The target is a colicin D domain-containing protein from Pseudomonas.

Target sequence: VALSFCGRPVYVMLSSPLDSGIFTRKQLLKKYQSHADDFGFAGRNANNTTLAEFRDKILEHLGLPSTIEKGVYHRYQGSKVFYNPDTNIVVVIKEDGMFLSGWYLEPGSKQEKNYFENEVL

Starting nanobody, numbered sequentially along its chain: EVQLVESGGGLVQAGGSLRLFCAASGFTISRNNMAWLRQAPGKRREWVALIFVAGLIVYADSVKDRFTISRDNAKNTVSLQMNSLKPEDTAIYFCARLRGSLFDLWGQGTQVTVSS

Computed backbone of the complex, before any changes:
């Protein structure tokens, strides 16, 4: 028996479109392995659960009022950078709208300085 | 009490256009990630357009360049302009609020039927 919220099943896999929308599992796995510690996943192995949580952190970042669109990633023409000044996290979205990567922009680093000065990661 | 109400569906000939509206009450659309999804008969519900608080807009490949999502903060609405409609666009269209990876609030949906 399905349970409903406002006439809709609560446990229907309604988040599935987002797994295929701007994310691929392959890209999430690749970037989890290189950057997930920046999102609070230190010591946690990559699996379907942690990859979904990592995706959720990316979506949360994109949903914060303080996150701003500023700059490009030099390796990807037409890319968009979504920077949050409260967390110093950047998320990079490709020109086609697909998730590319995200990481903590280390305070005082050369990359942070270049980004603030030139709007290029 | 929070709710979303879709409107603007109907019957349209292939090649035609239609604009859907989604009115929110009980919360502010501009502070929430929002989406349009659709469900064709016998198919799974699929998202077609997303609009994020930070300004990112993303479309499913099947509707890219034909559909445009936008929001009107003054009216607290999200819209979906649908151009160059095809019979395969026939579906019930839903407006939804995205919290994390979960669509946690839905409208009741509005039927769009595209005839050849």
């Amino acid at each position: 028996v399905a349970l409903s919220f406002c006439g809709r099943p609560v446990y229907v896999m309604l988040s599935s479109p987002l797994d295929s929308g701007i994310f691929t599992r392959k890209q999430l796995l690749k970037k989890y392995q290189s950057h997930a510690d920046d999102f609070g996943f230190a010591g946690r192995n990559a699996n379907n659960t942690t990859l979904a949580e990592f995706r959720d952190k990316i979506l949360e970042h994109l949903g914060l009022p303080s996150t701003i669109e500023k700059g490009v990633y030099h390796r990807y023409q037409g890319s968009k950078v979504f920077y949050n000044p409260d967390t110093n996290i950047v998320v990079v979205i490709k020109e086609d709208g697909m998730f590319l990567s995200g990481w903590y922009l280390e305070p005082g680093s050369k990359q942070e300085k270049n980004y603030f000065e030139n709007e290029v990661l | 009490e929070v709710q979303l109400v879709e409107s603007g569906g109907g019957l349209v000939q292939a090649g035609g256009s239609l604009r859907l509206f989604c009115a929110a009450s009980g919360f502010t659309i501009s502070r929430n990630n929002m989406a349009w999804l659709r469900q064709a008969p016998g198919k799974r519900r699929e998202w077609v357009a997303l609009i994020f608080v930070a300004g990112l807009i993303v479309y499913a490949d099947s509707v890219k360049d034909r559909f445009t999502i936008s929001r009107d903060n003054a009216k607290n609405t999200v819209s979906l302009q649908m151009n160059s409609l095809k019979p395969e666009d026939t579906a019930i269209y839903f407006c939804a609020r995205l919290r994390g990876s979960l669509f946690d609030l839905w409208g009741q949906g509005t039927q769009v039927t595209v005839s050849s």

All structures and effects on binding here are computed predictions, and none has been tested by experiment.

## Design 1: Val58→Phe

Q: Does the Val58→Phe variant hold on to the target more tightly?

A: Seemingly not; its predicted grip loosens greatly. Val58, in the binder's CDR2, rests against target Ile22. With phenylalanine there is no reliable bound pose, which suggests that the site lacks room for a ring. The starting design stays.

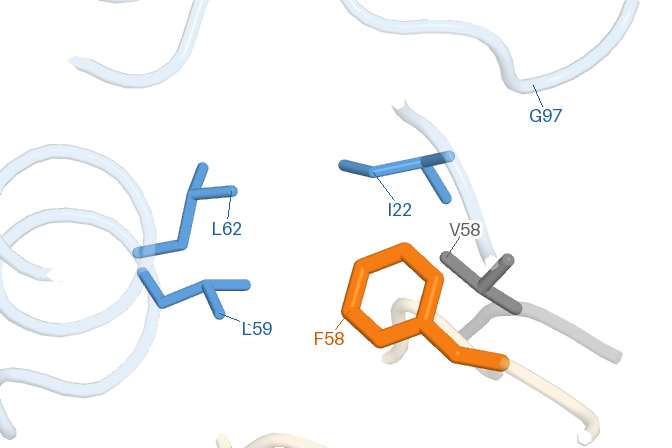
Val58→Phe, with the old side chain gray, the new one orange, and target Ile22, Leu59, Leu62 and Gly97 blue. Each close-up shows one of several predicted models, with close polar atoms joined by dashes; the text follows the consensus of the predictions, so the two can differ.

## Design 2: Leu50→Trp

Q: Does the Leu50→Trp variant outperform the starting design at binding?

A: No, it is predicted to underperform. The binder's Leu50, in CDR2, makes no steady target contact. Tryptophan reaches target Gly21, Ile22 and Leu59, but the binder shifts, so fitting the large indole may cost more than those contacts repay. The mutation is dropped.

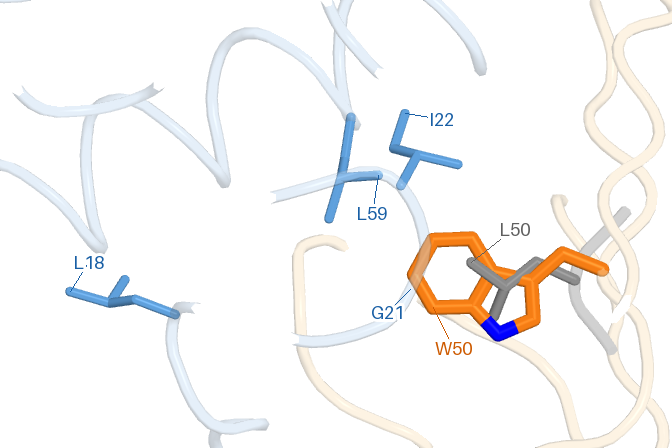
Leu50→Trp beside target Leu18, Gly21, Ile22 and Leu59.

## Design 3: Leu56→Trp

Q: How would you characterise the binding outcome of Leu56→Trp?

A: Severely impaired binding is predicted. Leu56 in CDR2 fits against a hydrophobic cluster of target Leu62, Phe82 and Ile93. Tryptophan is also hydrophobic but probably too bulky, and the variant cannot be placed with confidence. Leucine stays.

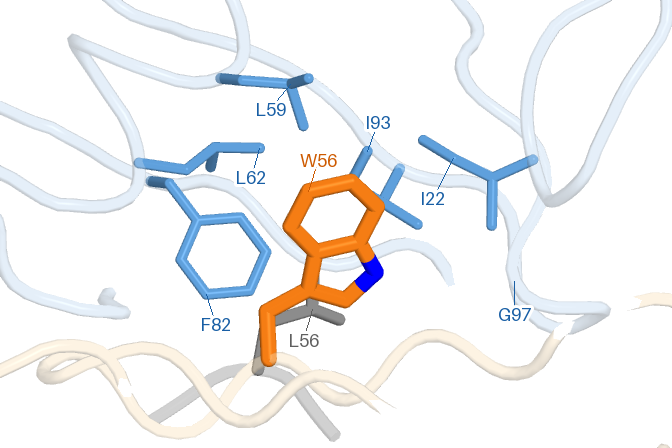
Leu56→Trp among target residues including Leu62, Phe82 and Ile93.

## Design 4: Leu50→Phe

Q: Does Leu50→Phe affect how the binder binds the target?

A: It seems to: predicted binding improves. Where the CDR2 leucine has no steady partner, phenylalanine lies against target Gly21, whose lack of a side chain can let a flat ring approach the backbone. The pose shifts, and binder Asn33 gains a hydrogen bond to the backbone of target Leu59. Either contact may help, and Phe50 is carried forward.

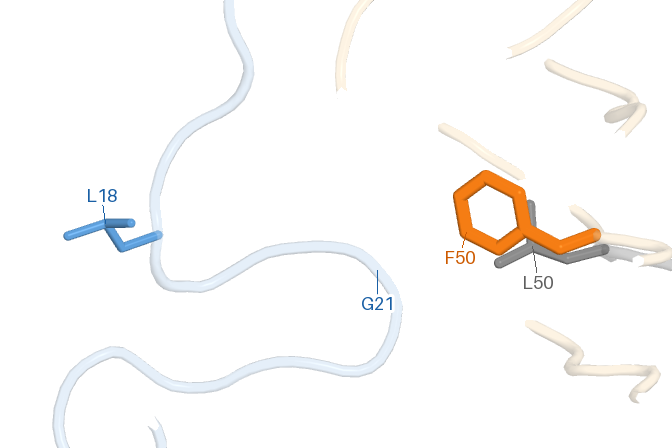
Leu50→Phe beside target Leu18 and Gly21.

## Design 5: Leu56→Phe

Q: Does adding Leu56→Phe give a tighter hold on the target?

A: Seemingly not; the modelled hold is far looser. In the best design so far, this CDR2 leucine touches target Phe82 and Ile93. Phenylalanine leaves no dependable pose, suggesting that even a smaller aromatic group has an unsuitable shape. Leu56 remains.

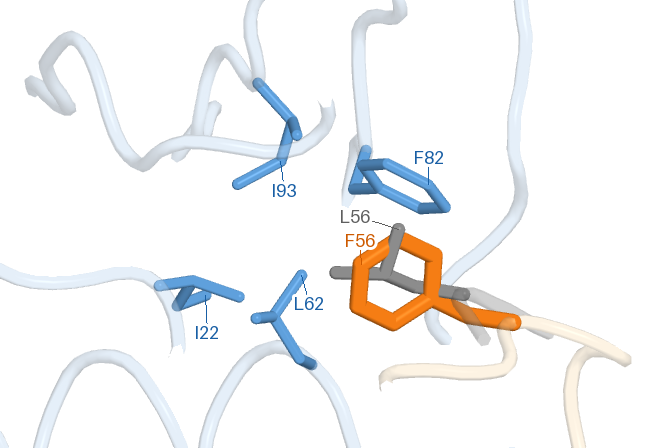
Leu56→Phe with target Ile22, Leu62, Phe82 and Ile93.

## Design 6: Ile57→Lys

Q: Does the Ile57→Lys variant outperform the best design so far?

A: No, it is expected to bind less well. Neither side chain at this CDR2 position steadily touches the target, but the binder's neighbouring Val58 loses contact with target Gly97. Isoleucine may help indirectly by holding this stretch in shape, and it is kept.

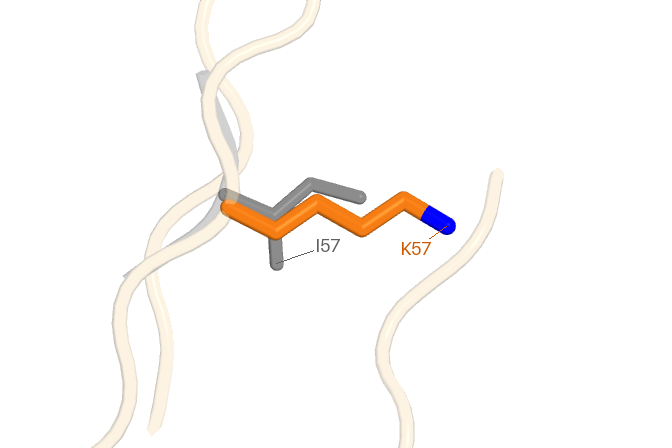
Ile57→Lys, with no target residue near enough to be drawn.

## Design 7: Leu102→Glu

Q: What is the binding outcome of Leu102→Glu?

A: Improved binding is predicted. Leu102 in CDR3 leans on target Met13, which glutamate only grazes. The contacts do not explain the gain. Glu102 joins Phe50 in the best design so far.

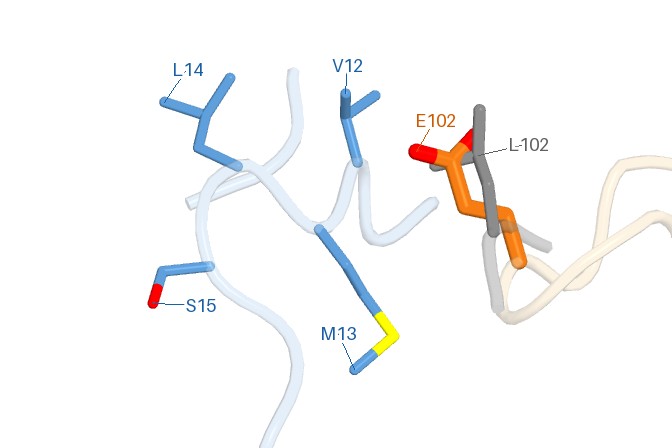
Leu102→Glu near target Val12, Met13, Leu14 and Ser15.

## Design 8: Ser101→Trp

Q: Does Ser101→Trp make a difference to binding?

A: It seems to: computed binding weakens sharply. Ser101 in CDR3 forms hydrogen bonds with target Ser16, Arg55 and Asp56. Tryptophan instead spreads over target Pro17, Ser20, Gly21, Arg55 and Leu59 in a shifted pose, with a backbone hydrogen bond to Asp56. Broader packing apparently cannot replace the small hydroxyl's bonds, so serine stays.

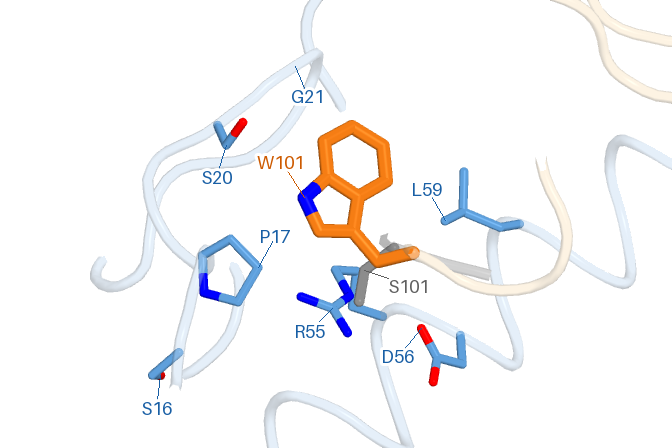
Ser101→Trp among target residues including Ser16, Pro17, Arg55 and Asp56.

## Design 9: Ala54→Phe

Q: Does the Ala54→Phe variant grip the target more firmly?

A: Seemingly not; its predicted grip is much weaker. Ala54 in CDR2 makes a backbone-to-backbone hydrogen bond with target Leu62 and nestles against Leu62, Thr67 and Phe82. Phenylalanine yields no trustworthy pose, probably because its ring prevents so close an approach. Alanine is retained.

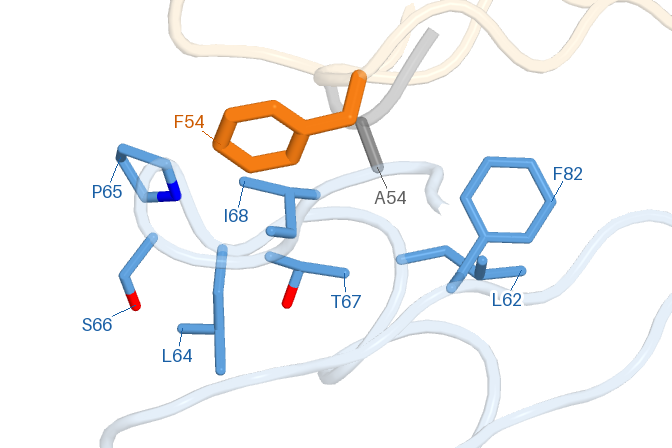
Ala54→Phe laid onto the earlier design's pose, near target Leu62, Thr67 and Phe82.

## Design 10: Phe50→Leu

Q: Does the reversal Phe50→Leu outperform the best design so far?

A: No, they are predicted to perform alike. Restoring the CDR2 leucine removes the contact with target Gly21 and moves the pose. With binder Glu102 present, the ring seems to matter less than before, although the contacts do not show why. Phe50 is kept.

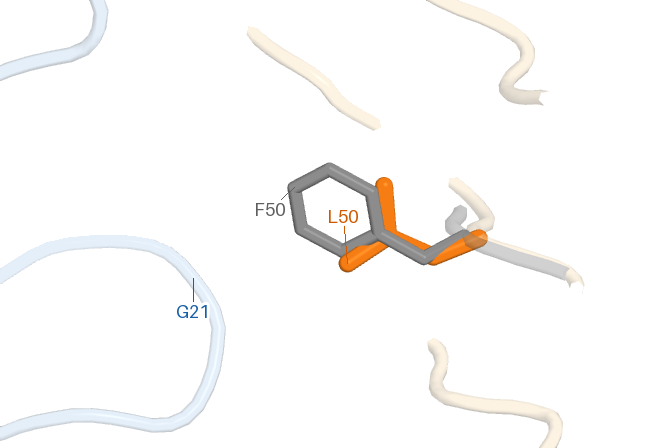
Phe50→Leu beside target Gly21.

## Design 11: Asn33→Asp

Q: How would you describe binding after Asn33→Asp?

A: It is predicted to be greatly impaired. Asn33 in CDR1 only brushes target Leu59, Leu62 and Gly63 here, yet aspartate leaves the binder without a reliable placement. Its side chain cannot donate the hydrogen bond seen in design 4, and its charge may be unwelcome near backbone carbonyls. Asparagine stays.

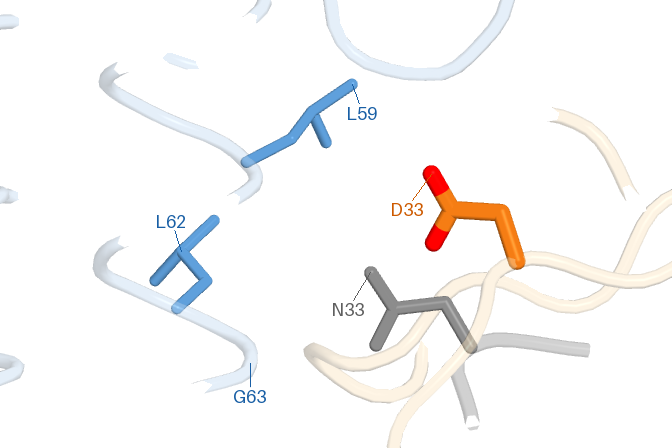
Asn33→Asp facing target Leu59, Leu62 and Gly63.

## Design 12: Val53→Ser

Q: Does Val53→Ser affect binding to the target?

A: It appears to: modelled binding falls steeply. Val53 in CDR2 covers target Gly63, a helix residue. Serine gives no convincing complex, perhaps because a smaller, polar side chain covers that surface poorly. Valine remains.

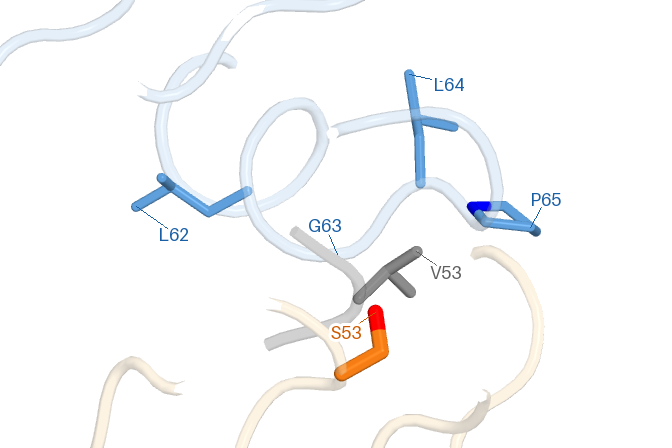
Val53→Ser beside target Leu62, Gly63, Leu64 and Pro65.

## Design 13: Ser101→Tyr

Q: Does the Ser101→Tyr variant hold the target more tightly?

A: Seemingly not; its computed grip loosens greatly. Serine's bonds from CDR3 to target Ser16, Arg55 and Asp56 give way to an uncertain pose. Tyrosine also has a hydroxyl, but probably carries it too far out to serve the same partners. The mutation is discarded.

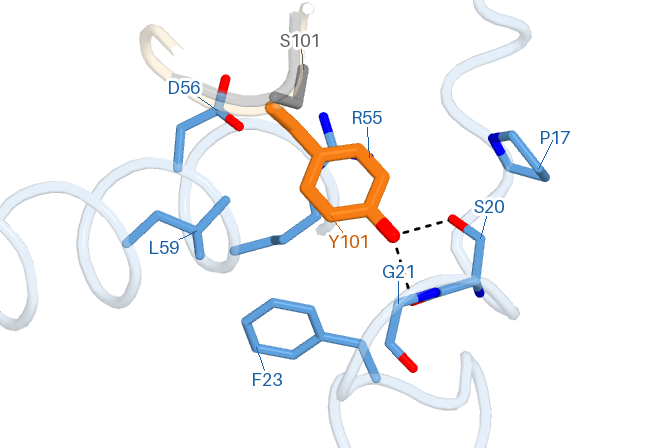
Ser101→Tyr among target residues including Pro17, Arg55, Asp56 and Leu59.

## Design 14: Leu56→Ile

Q: Does the Leu56→Ile variant bind better than the best design so far?

A: No, it is predicted to underperform by a wide margin. The CDR2 leucine meets target Phe82 and Ile93, whereas its isomer produces no credible pose. Isoleucine branches closer to the backbone, so shape appears to matter here even at equal size. Leucine is kept.

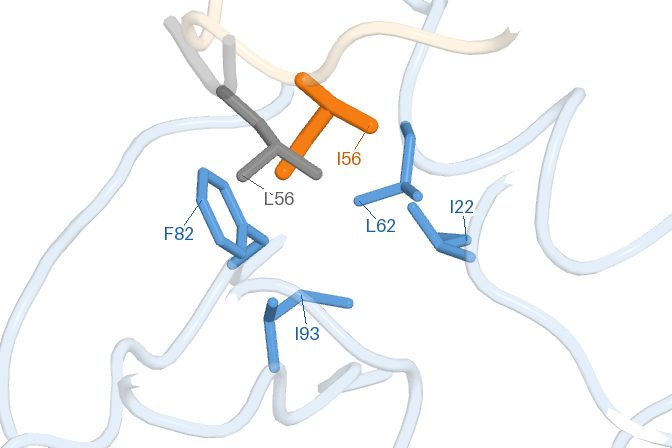
Leu56→Ile with target Ile22, Leu62, Phe82 and Ile93.

## Design 15: Ser101→Leu

Q: What binding outcome follows from Ser101→Leu?

A: Strongly impaired binding is expected. Leucine touches target Asp56 but loses the CDR3 serine's hydrogen bonds, and the pose moves. Binder Asn33 gains packing and a hydrogen bond with target Gly63, and binder Leu37 reaches target Val12. However, binder Phe50, Phe52 and Val53 part from target Gly21, Leu59 and Gly63, respectively. Ser101 thus seems to help position the wider interface, and it stays.

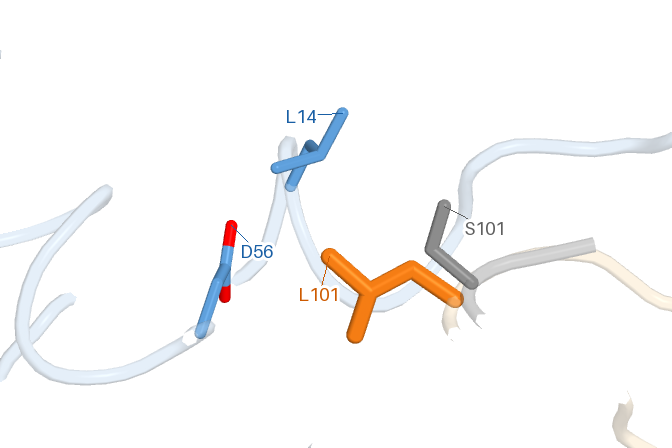
Ser101→Leu with the old binder laid onto the new pose, near target Leu14 and Asp56.

## Design 16: Ala54→Trp

Q: Does Ala54→Trp change how well the binder binds?

A: It seems to: predicted binding weakens drastically. The CDR2 alanine tucks against target Leu62, Thr67 and Phe82, while tryptophan allows no confident placement. As with phenylalanine, bulk probably obstructs the backbone hydrogen bond to target Leu62. Alanine remains.

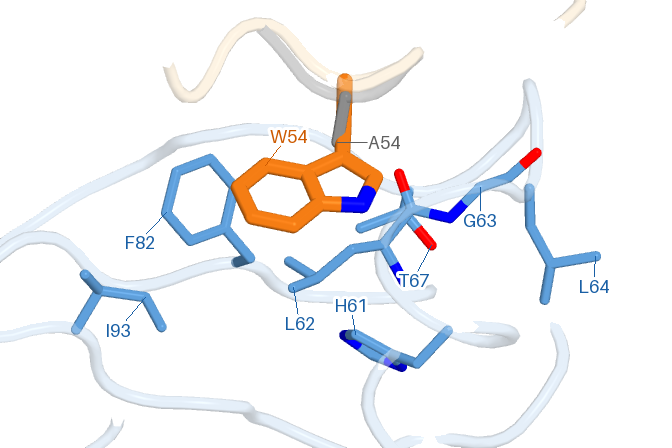
Ala54→Trp laid onto the earlier design's pose, near target Leu62, Thr67, Phe82 and Ile93.

## Design 17: Leu98→Met

Q: Does the Leu98→Met variant take a firmer hold of the target?

A: Seemingly yes; its predicted hold tightens. Leu98 in CDR3 skims target Leu59, and methionine has no steady target contact. Elsewhere, binder Phe50 gains contact with target Ile22, and the backbone of binder Ser101 gains a hydrogen bond to target Asp56. The flexible, unbranched methionine may let these residues settle. Met98 is carried forward.

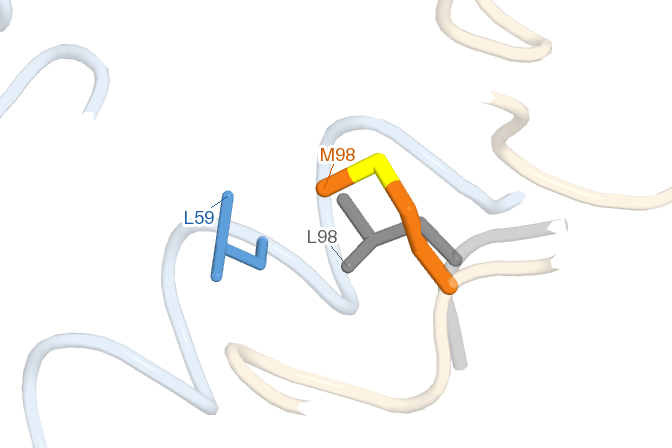
Leu98→Met near target Leu59.

## Design 18: Ser101→Asn

Q: Does the Ser101→Asn variant outperform the best design so far?

A: No, its computed binding is weaker. The CDR3 serine bonds through its backbone to target Ser16 and Asp56, and through its hydroxyl to Arg55 and Asp56. Asparagine merely rests against target Arg55 and Leu59. Polarity alone seems insufficient without serine's short reach, so serine is retained.

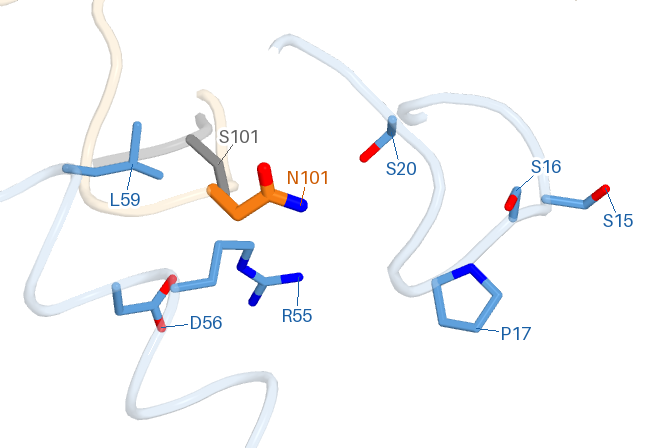
Ser101→Asn among target residues including Ser16, Arg55, Asp56 and Leu59.

## Design 19: Glu102→Leu

Q: How would you characterise the outcome of the reversal Glu102→Leu?

A: Essentially unchanged binding is predicted. Glutamate in CDR3 now touches target Ser15, whereas leucine returns to target Met13 and binder Phe103 gains contact with target Leu14. These arrangements may be comparable with Met98 present, so glutamate's earlier advantage seems to depend on context. Glu102 stays.

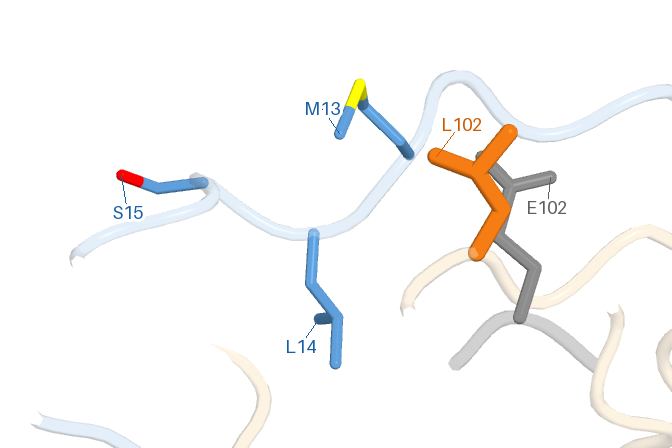
Glu102→Leu beside target Met13, Leu14 and Ser15.

## The best design

The overall best is design 17, Leu50→Phe/Leu98→Met/Leu102→Glu. It has a confidently modelled interface and is predicted to bind far better than the starting nanobody.

Final sequence: EVQLVESGGGLVQAGGSLRLFCAASGFTISRNNMAWLRQAPGKRREWVAFIFVAGLIVYADSVKDRFTISRDNAKNTVSLQMNSLKPEDTAIYFCARMRGSEFDLWGQGTQVTVSS

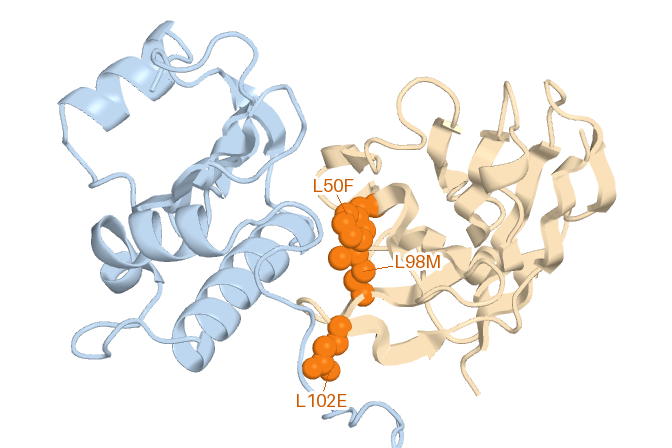
The whole final complex, with the target pale blue, the binder pale orange and the side chains that differ from the start as orange spheres.

## What this target wants

The predictions favor a closely fitted, hydrophobic CDR2. Binder Ala54 is small enough to bond to the backbone of target Leu62, and binder Leu56 suits target Phe82 and Ile93. Binder Val53 covers target Gly63 and Pro65, while binder Val58 meets target Ile22 and Gly97. The binder's Phe52, Trp47 and Arg44 also contact the target, although no mutation tests them.

They also favor precise polar contacts: the small hydroxyl of binder Ser101 at target Arg55 and Asp56, and the neutral amide of binder Asn33 at the backbone of target Leu59.

The predicted gains come from binder positions around these anchors, with phenylalanine at 50, methionine at 98 and glutamate at 102, though 50 and 102 can each return to leucine in a later design at little apparent cost. The predictions disfavor aromatic bulk at binder positions 54, 56 and 58, tryptophan at 50, isoleucine at 56, serine at 53, aspartate at 33, lysine at 57 and every replacement tried for Ser101.